The target is a nuclear transport factor 2 family protein from Propionibacteriales.

Target sequence: MEAAVNKQAAINGYAAFSAMDPEAAMKDISDSILWVVGGNNLLTGEYVGKQAVGDLWMKIVEKGFKTTPREFIAEGDKVVVLCDTELDGELGQTADVLSYDAEGKLVRFDTFGDEAVLDRVFPI

Starting nanobody, numbered sequentially along the chain: QVQLQESGGGLVQPGGSLRLSCAASGTPVKNALLGWYRQAPGKERELVASIFRSGFTYYAESVEGRFTISRDNVKNTLYLQMNSLKPEDTAMYYCRDIMERSWGQGTQVTVSS

A model of the two together, with the target as the first chain:
Amino acid sequence: MEAAVNKQAAINGYAAFSAMDPEAAMKDISDSILWVVGGNNLLTGEYVGKQAVGDLWMKIVEKGFKTTPREFIAEGDKVVVLCDTELDGELGQTADVLSYDAEGKLVRFDTFGDEAVLDRVFPI
Amino acid sequence: QVQLQESGGGLVQPGGSLRLSCAASGTPVKNALLGWYRQAPGKERELVASIFRSGFTYYAESVEGRFTISRDNVKNTLYLQMNSLKPEDTAMYYCRDIMERSWGQGTQVTVSS
Repeated sequence: MEAAVNKQAAINGYAAFSAMDPEAAMKDISDSILWVVGGNNLLTGEYVGKQAVGDLWMKIVEKGFKTTPREFIAEGDKVVVLCDTELDGELGQTADVLSYDAEGKLVRFDTFGDEAVLDRVFPI
Repeated sequence: QVQLQESGGGLVQPGGSLRLSCAASGTPVKNALLGWYRQAPGKERELVASIFRSGFTYYAESVEGRFTISRDNVKNTLYLQMNSLKPEDTAMYYCRDIMERSWGQGTQVTVSS
């Protein structure tokens, strides 16, 4: 959808996640969402669909995950979100890349910058 | 300090029902992210269901449609209604305050013919 609409959807999603409101956090997420976790850890892989993403979210919340977006940068069908993070007491930073469809639904989520923290918190 | 005490486990036949309770103290259940976990013999603990401050509920796929998590803010108690029980539901069941990382002692559920 339009970049400004996608940006607002991303802002709303991060606010809802921080408020621990999963229904609102998933409002603009597609049923066919692809959520990608990098690194070499127990969570590494692809999560397809809202159930799998919900499973992933619960695992990171169990370890005290928090994310604070500092900036939202929207262009075309993508929003990049620069975040300060905490996971199991370890501080970090990420660049999250959100891809939206023509209906304004999130269809792909990629995170960069969190691999070392994820590898330490979820060791194989 | 959060304290959690589970009850309501027991032996039940396949297809039967049980209602688990978790009495909480040290935190209002309405303000917490609470969950039920289970651990089958030789397995890792796994999340079964959770309830958010907003009242939104989340279920593991294996129990969706059969189990219902709820809370009573007056009694400060978390519940798990388990229907259509199967032998694979046999496990020790724990309640947890997920953000405080607090666990109860557990209650055994055994589903056996």

All structures and binding outcomes described here are computed predictions, not measurements.

The first step is S54T, in the binder's CDR2. Predicted engagement of the target by this variant intensifies. Serine only grazes the target's loop residue D21, and threonine does the same, so the contacts do not explain the gain. Its branched side chain may help steady CDR2. This variant becomes the working design.

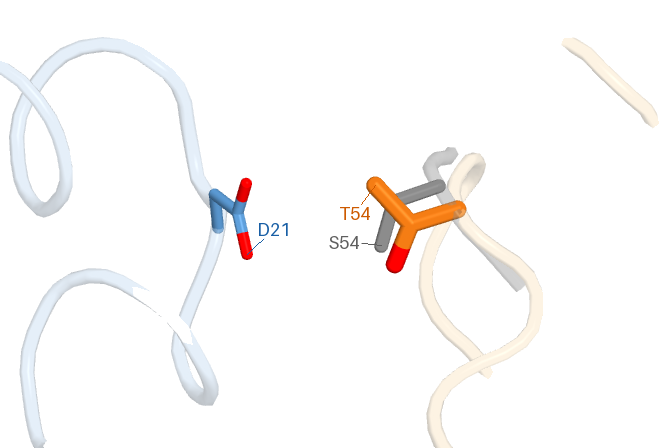
S54T beside target D21, with the old side chain in gray, the new one in orange and the target's residues in blue. These views use one predicted model apiece and draw its polar contacts as dashes; only those that persist from model to model count as bonds in the text.

The R53P change, next door, boosts predicted affinity for the target. Arginine has no lasting contact, whereas proline rests against target M20. In CDR3, binder R96 gains a hydrogen bond to the backbone of target E62, while binder I98 and M99 meet target V61 and M20, respectively. Binder Y58 gives up its contact with target G54 and its hydrogen bonds to Q51 and the D55 backbone. A compact, rigid ring plausibly helps seat the binder on this nonpolar patch. R53P is kept.

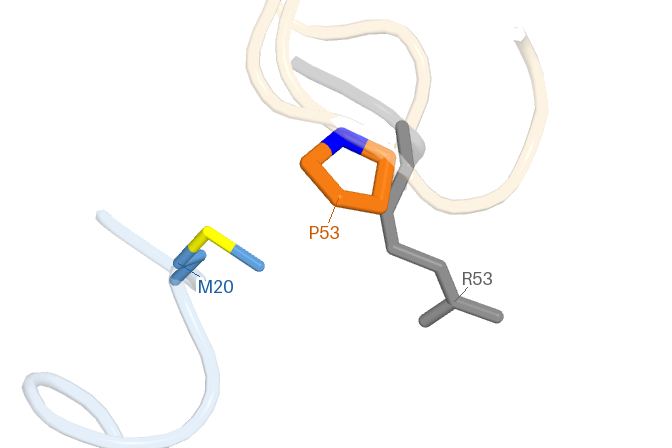
R53P, shown with target M20.

Carrying S50W and Y58V, the modelled complex appears far less stable than that of the working design. Before these CDR2 changes, binder S50 brushes target M58, while binder Y58 lies against M58 and hydrogen bonds to target D55. Afterward, the binder cannot be placed reliably. Tryptophan may crowd the interface, and valine cannot supply tyrosine's hydrogen bond, so either could be responsible. Both are discarded.

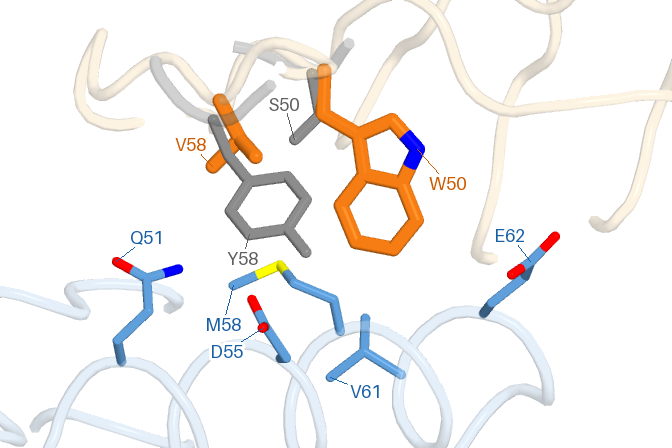
S50W and Y58V with target Q51, D55, M58, V61 and E62.

S50Y alone: a much worse binder, by prediction. The light contact between serine and target M58 gives way to a complex with no dependable arrangement. Because binder Y58 is intact this time, a large residue at position 50 is enough to do harm, probably for lack of room against the target helix. Serine stays.

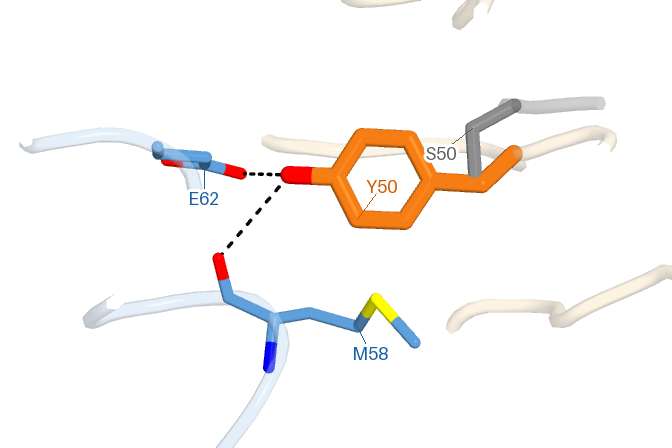
S50Y near target M58 and E62.

The effect of M99Q on computed binding, judged against the working design, is neutral. Glutamine in this CDR3 position leans on target M20 as methionine does, although binder R96 loses its hydrogen bond to the backbone of target E62. A polar side chain of similar length seems able to serve here, but it brings no clear gain, and the working design retains methionine.

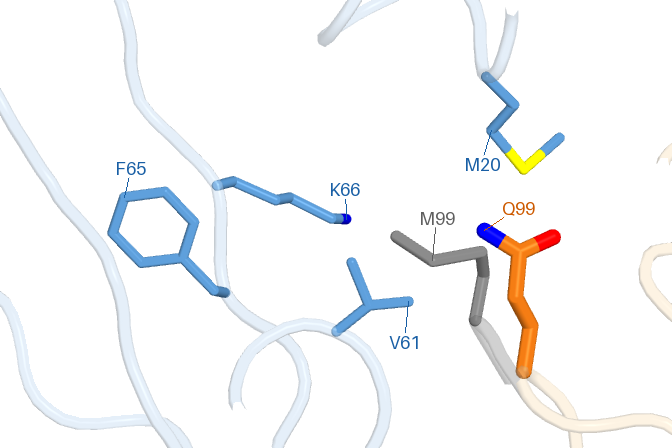
M99Q among target M20, V61, F65 and K66.

Predicted engagement of the target by the S50E variant wanes sharply. No trustworthy binding geometry emerges. Glutamate is smaller than the aromatic residues tried here, but it is still longer than serine and would bring a charge close to the nonpolar M58 of the target. Crowding could account for all of these results, with the cost of burying a charge added in this case. The change is dropped.

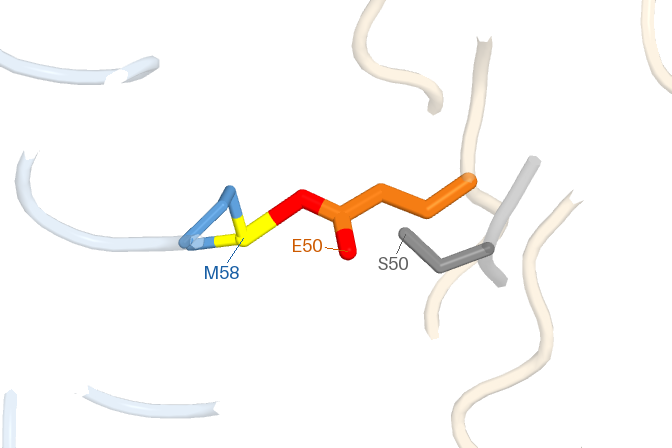
S50E next to target M58.

The paired changes T54V and Y58F severely compromise predicted affinity. In the working design, binder T54 now sits against target D21, and binder Y58 hydrogen bonds to target D55 while covering M58. Each change roughly preserves shape but removes a hydroxyl, and the variant has no reliable placement. Losing the bond to D55 is a reasonable explanation, although a contribution from T54V cannot be excluded. Neither is kept.

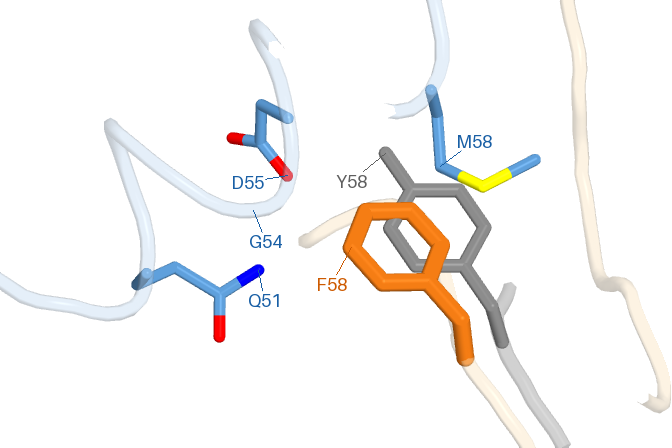
Y58F with target Q51, G54, D55 and M58.

Carrying F52A, the computed complex appears much less stable than that of the working design. Binder F52, in CDR2, touches target M20, P22 and M58, bridging two stretches that lie far apart in sequence. With alanine, the binder's position becomes uncertain. A methyl group presumably cannot fill the hydrophobic space that the ring occupies, and F52 is retained.

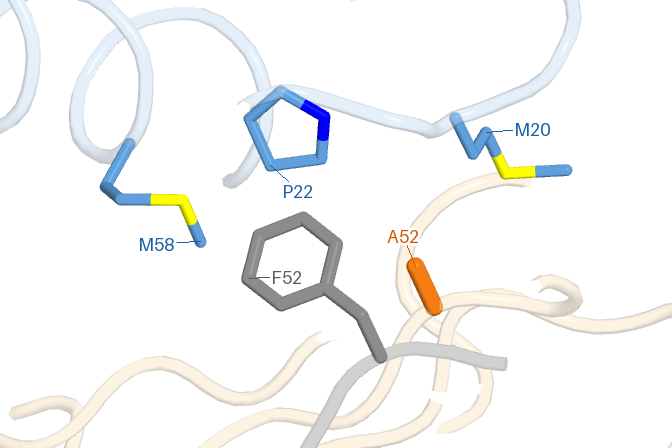
F52A facing target M20, P22 and M58.

S50G with F56Y: essentially no change in predicted binding. Glycine gives up serine's faint contact with target M58, and tyrosine lies against target P22 and E23 just as phenylalanine does. Unless the two effects cancel, position 50 needs smallness more than it needs a hydroxyl, and position 56 accepts either ring. The working design stays as it is.

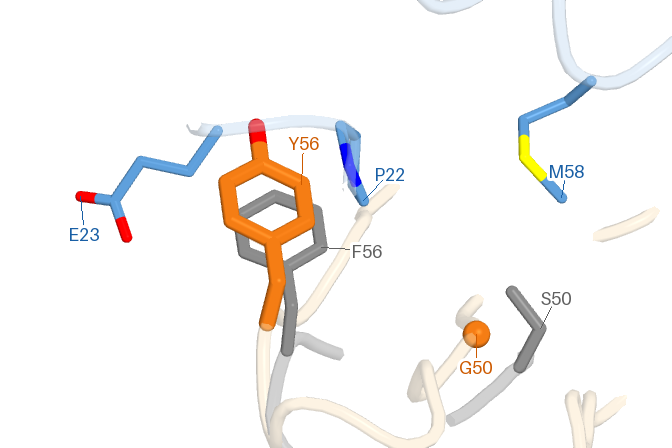
S50G and F56Y with target P22, E23 and M58.

The effect of I98R on predicted binding is a large reduction. Binder I98, in CDR3, makes a hydrophobic contact with V61 on the target helix, and the arginine variant finds no convincing fit. Target E62 is nearby and might seem a natural partner for a positive charge, but the result suggests that a compact nonpolar side chain suits this spot better. Isoleucine remains.

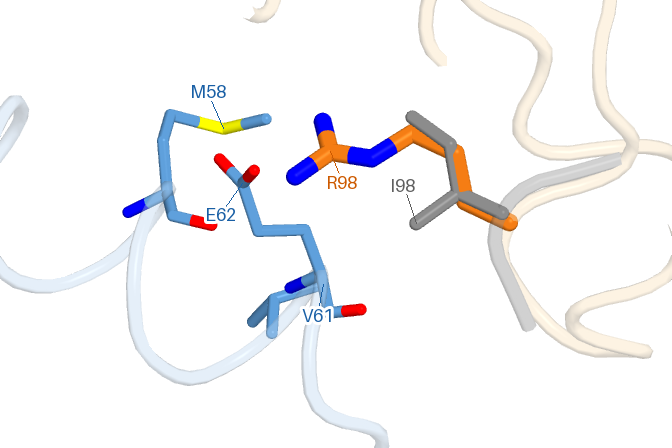
I98R laid onto the earlier design's pose, with target M58, V61 and E62.

Modelled engagement of the target by the variant with F52Y and R101I falls steeply. The first change adds a hydroxyl to the ring lodged among target M20, P22 and M58. The second removes the CDR3 arginine that forms a salt bridge with target D88. The resulting complex is too uncertain for its contacts to be read. A polar group may fit poorly in the hydrophobic patch, but this step does not separate the changes, and both are set aside.

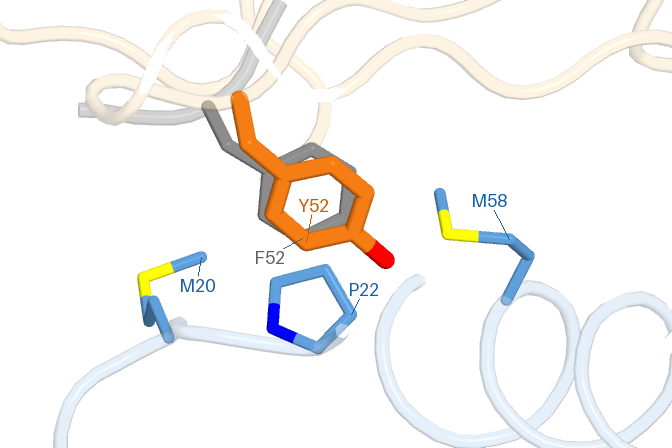
F52Y with target M20, P22 and M58.

The L33I change, in CDR1, compromises predicted affinity. Leucine skims target M20 and V61, while isoleucine presses more fully on M20. Binder M99 also gains contact with target V61, but binder R96 loses its hydrogen bond to the backbone of target E62. That bond also disappears in the neutral M99Q step, so its loss is an incomplete explanation. Branching closer to the backbone may disturb the local fit. Leucine is kept.

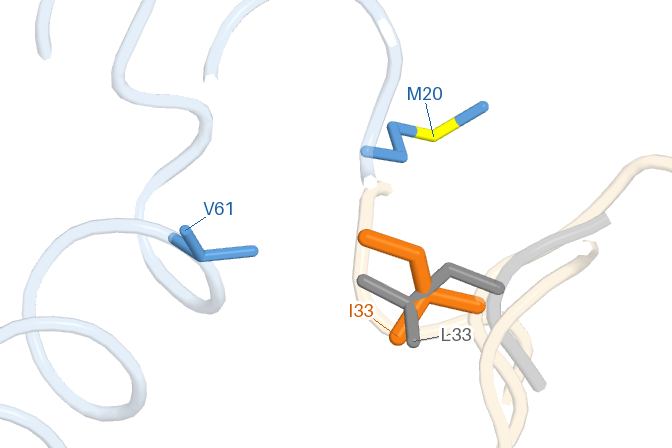
L33I beside target M20 and V61.

Carrying M99L, the predicted complex appears about as stable as that of the working design. Leucine leaves target M20 and only brushes V61. Binder P53, R96 and I98 lose their respective contacts with target M20, the E62 backbone and V61, while binder Y58 regains its hydrogen bond to target Q51 and its contact with G54. The interface seems to trade one set of interactions for another of similar worth. The change is not adopted.

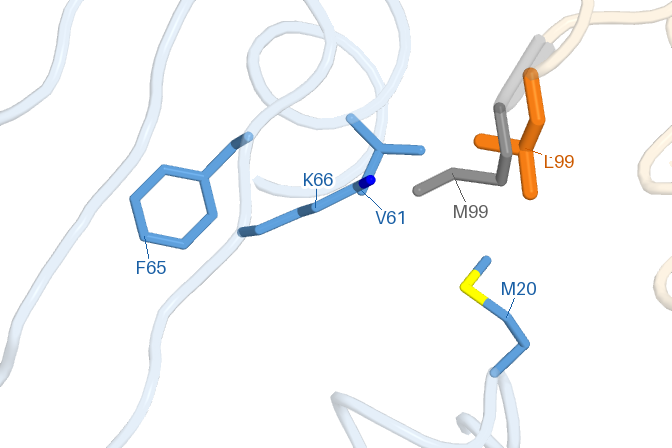
M99L among target M20, V61, F65 and K66.

F52H with R96A: a far worse binder in the prediction. Histidine puts a smaller, more polar ring where phenylalanine meets target M20, P22 and M58, and alanine removes the side chain that bonds to the backbone of target E62. No credible bound arrangement results. This agrees with the other changes at position 52, although R96A may share the responsibility. Both are rejected.

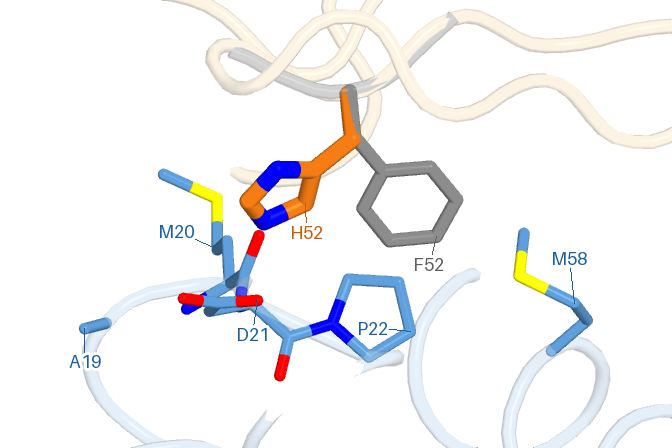
F52H laid onto the earlier design's pose, with target A19, M20, D21, P22 and M58.

The effect of R101Q on computed binding, judged against the working design, is an improvement. The salt bridge to target D88 disappears, and glutamine lightly touches target K63 and G64 instead. Framework residue L47 of the binder also gains contact with target E62. Salt bridges exposed to water often contribute little, and releasing this one may let the binder settle better on the helix. The result also suggests that losing the bridge was not, by itself, the trouble with F52Y and R101I. R101Q joins the working design.

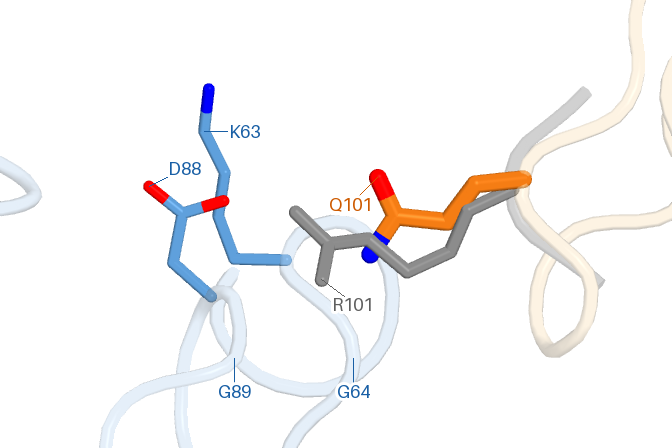
R101Q with target K63, G64, D88 and G89.

Predicted engagement of the target by the L33Y variant weakens greatly. Binder L33 just reaches target M20 and V61, which might suggest space for something larger, yet with tyrosine the binder has no well-defined position. Taken with L33I, this implies that leucine's particular shape matters, perhaps for supporting neighboring binder side chains. L33 stays.

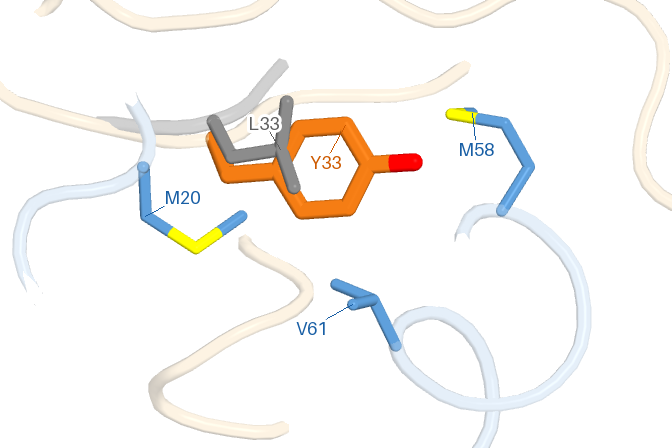
L33Y near target M20, M58 and V61.

The P53F change strongly compromises computed affinity. Proline rests on target M20, and although aromatic rings often pair well with methionine, this variant cannot be placed with any certainty. Phenylalanine adds bulk and removes proline's restraint on the backbone. Since arginine also fares worse than proline here, compactness or loop shape probably matters more than hydrophobicity alone. P53 is retained.

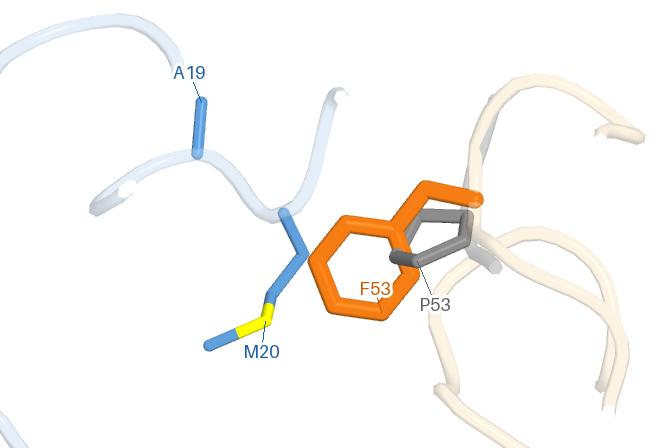
P53F beside target A19 and M20.

Carrying A32T and M99Q, the modelled complex appears more stable than that of the working design. Binder position 32, in CDR1, has no persistent target contact as either residue. Binder M99 by now lies against target M20 and K66, whereas glutamine merely grazes M20, so the contacts do not account for the gain. The earlier neutral result for M99Q hints at an indirect role for threonine, but that step preceded R101Q, and A32T is not tested alone. Both changes are carried forward.

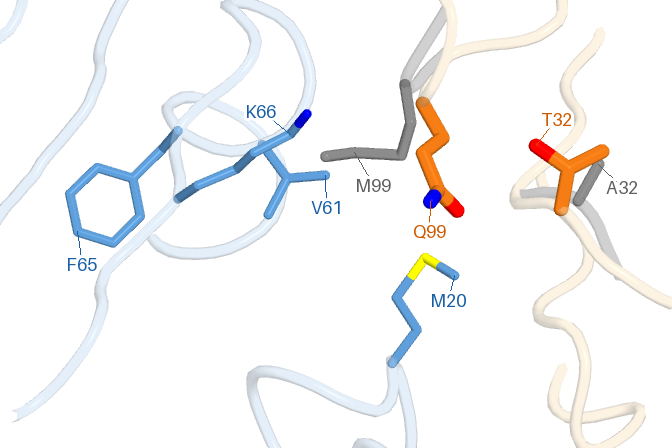
A32T and M99Q with target M20, V61, F65 and K66.

K30R: no appreciable change in expected binding. Neither lysine nor arginine at this CDR1 position holds a contact with the target. Exchanging one positive side chain for another away from the interface plausibly alters little, and the working design keeps lysine.

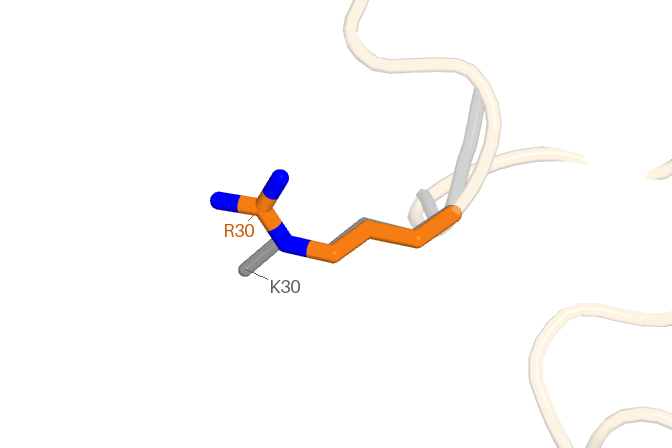
K30R, with no target residue close enough to be drawn.

The best design overall combines A32T, R53P, S54T, M99Q and R101Q. It is predicted to bind far better than the starting nanobody, and its interface is modelled with confidence.

Final sequence: QVQLQESGGGLVQPGGSLRLSCAASGTPVKNTLLGWYRQAPGKERELVASIFPTGFTYYAESVEGRFTISRDNVKNTLYLQMNSLKPEDTAMYYCRDIQEQSWGQGTQVTVSS

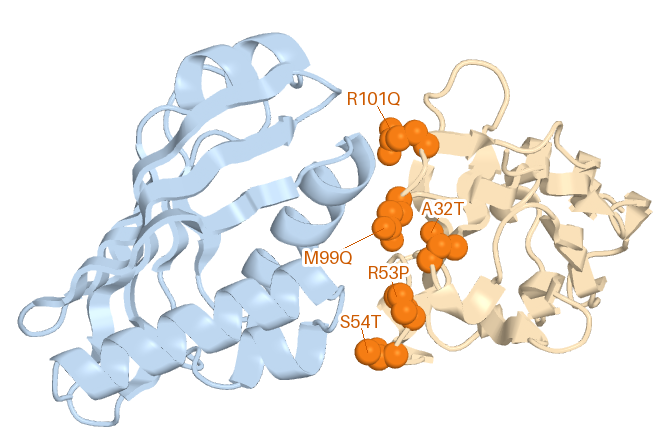
The whole final complex, with the target in pale blue, the binder in pale orange and the side chains that differ from the start as orange spheres.

For this target, the predictions favor a binder that covers the nonpolar surface formed by target M20, P22, M58 and V61 with closely fitting side chains. On the binder, that means phenylalanine at 52 to span the patch, proline at 53 against target M20, and isoleucine at 98 against target V61. Threonine at 54 meets target D21, and an aromatic ring at 56, apparently either phenylalanine or tyrosine, covers target P22 and E23.

Hydrogen bonds accompany this core: binder Y58 to target D55, binder Y37 to target E62, and binder R96 to the backbone of that same glutamate. Binder L47 adds contact with target M58 and E62. The case for these residues is less direct, since Y58 and R96 are changed only alongside other positions, and Y37 and L47 are never varied.

Around them, the predictions favor a very small residue at binder position 50, leucine at 33, and glutamine over arginine at 101. Position 99 is tolerant, with glutamine favored in company with threonine at 32. The changes to avoid are bulk or negative charge at 50, loss of the ring at 52 and possibly a more polar ring there, phenylalanine at 53, isoleucine or tyrosine at 33, and arginine at 98.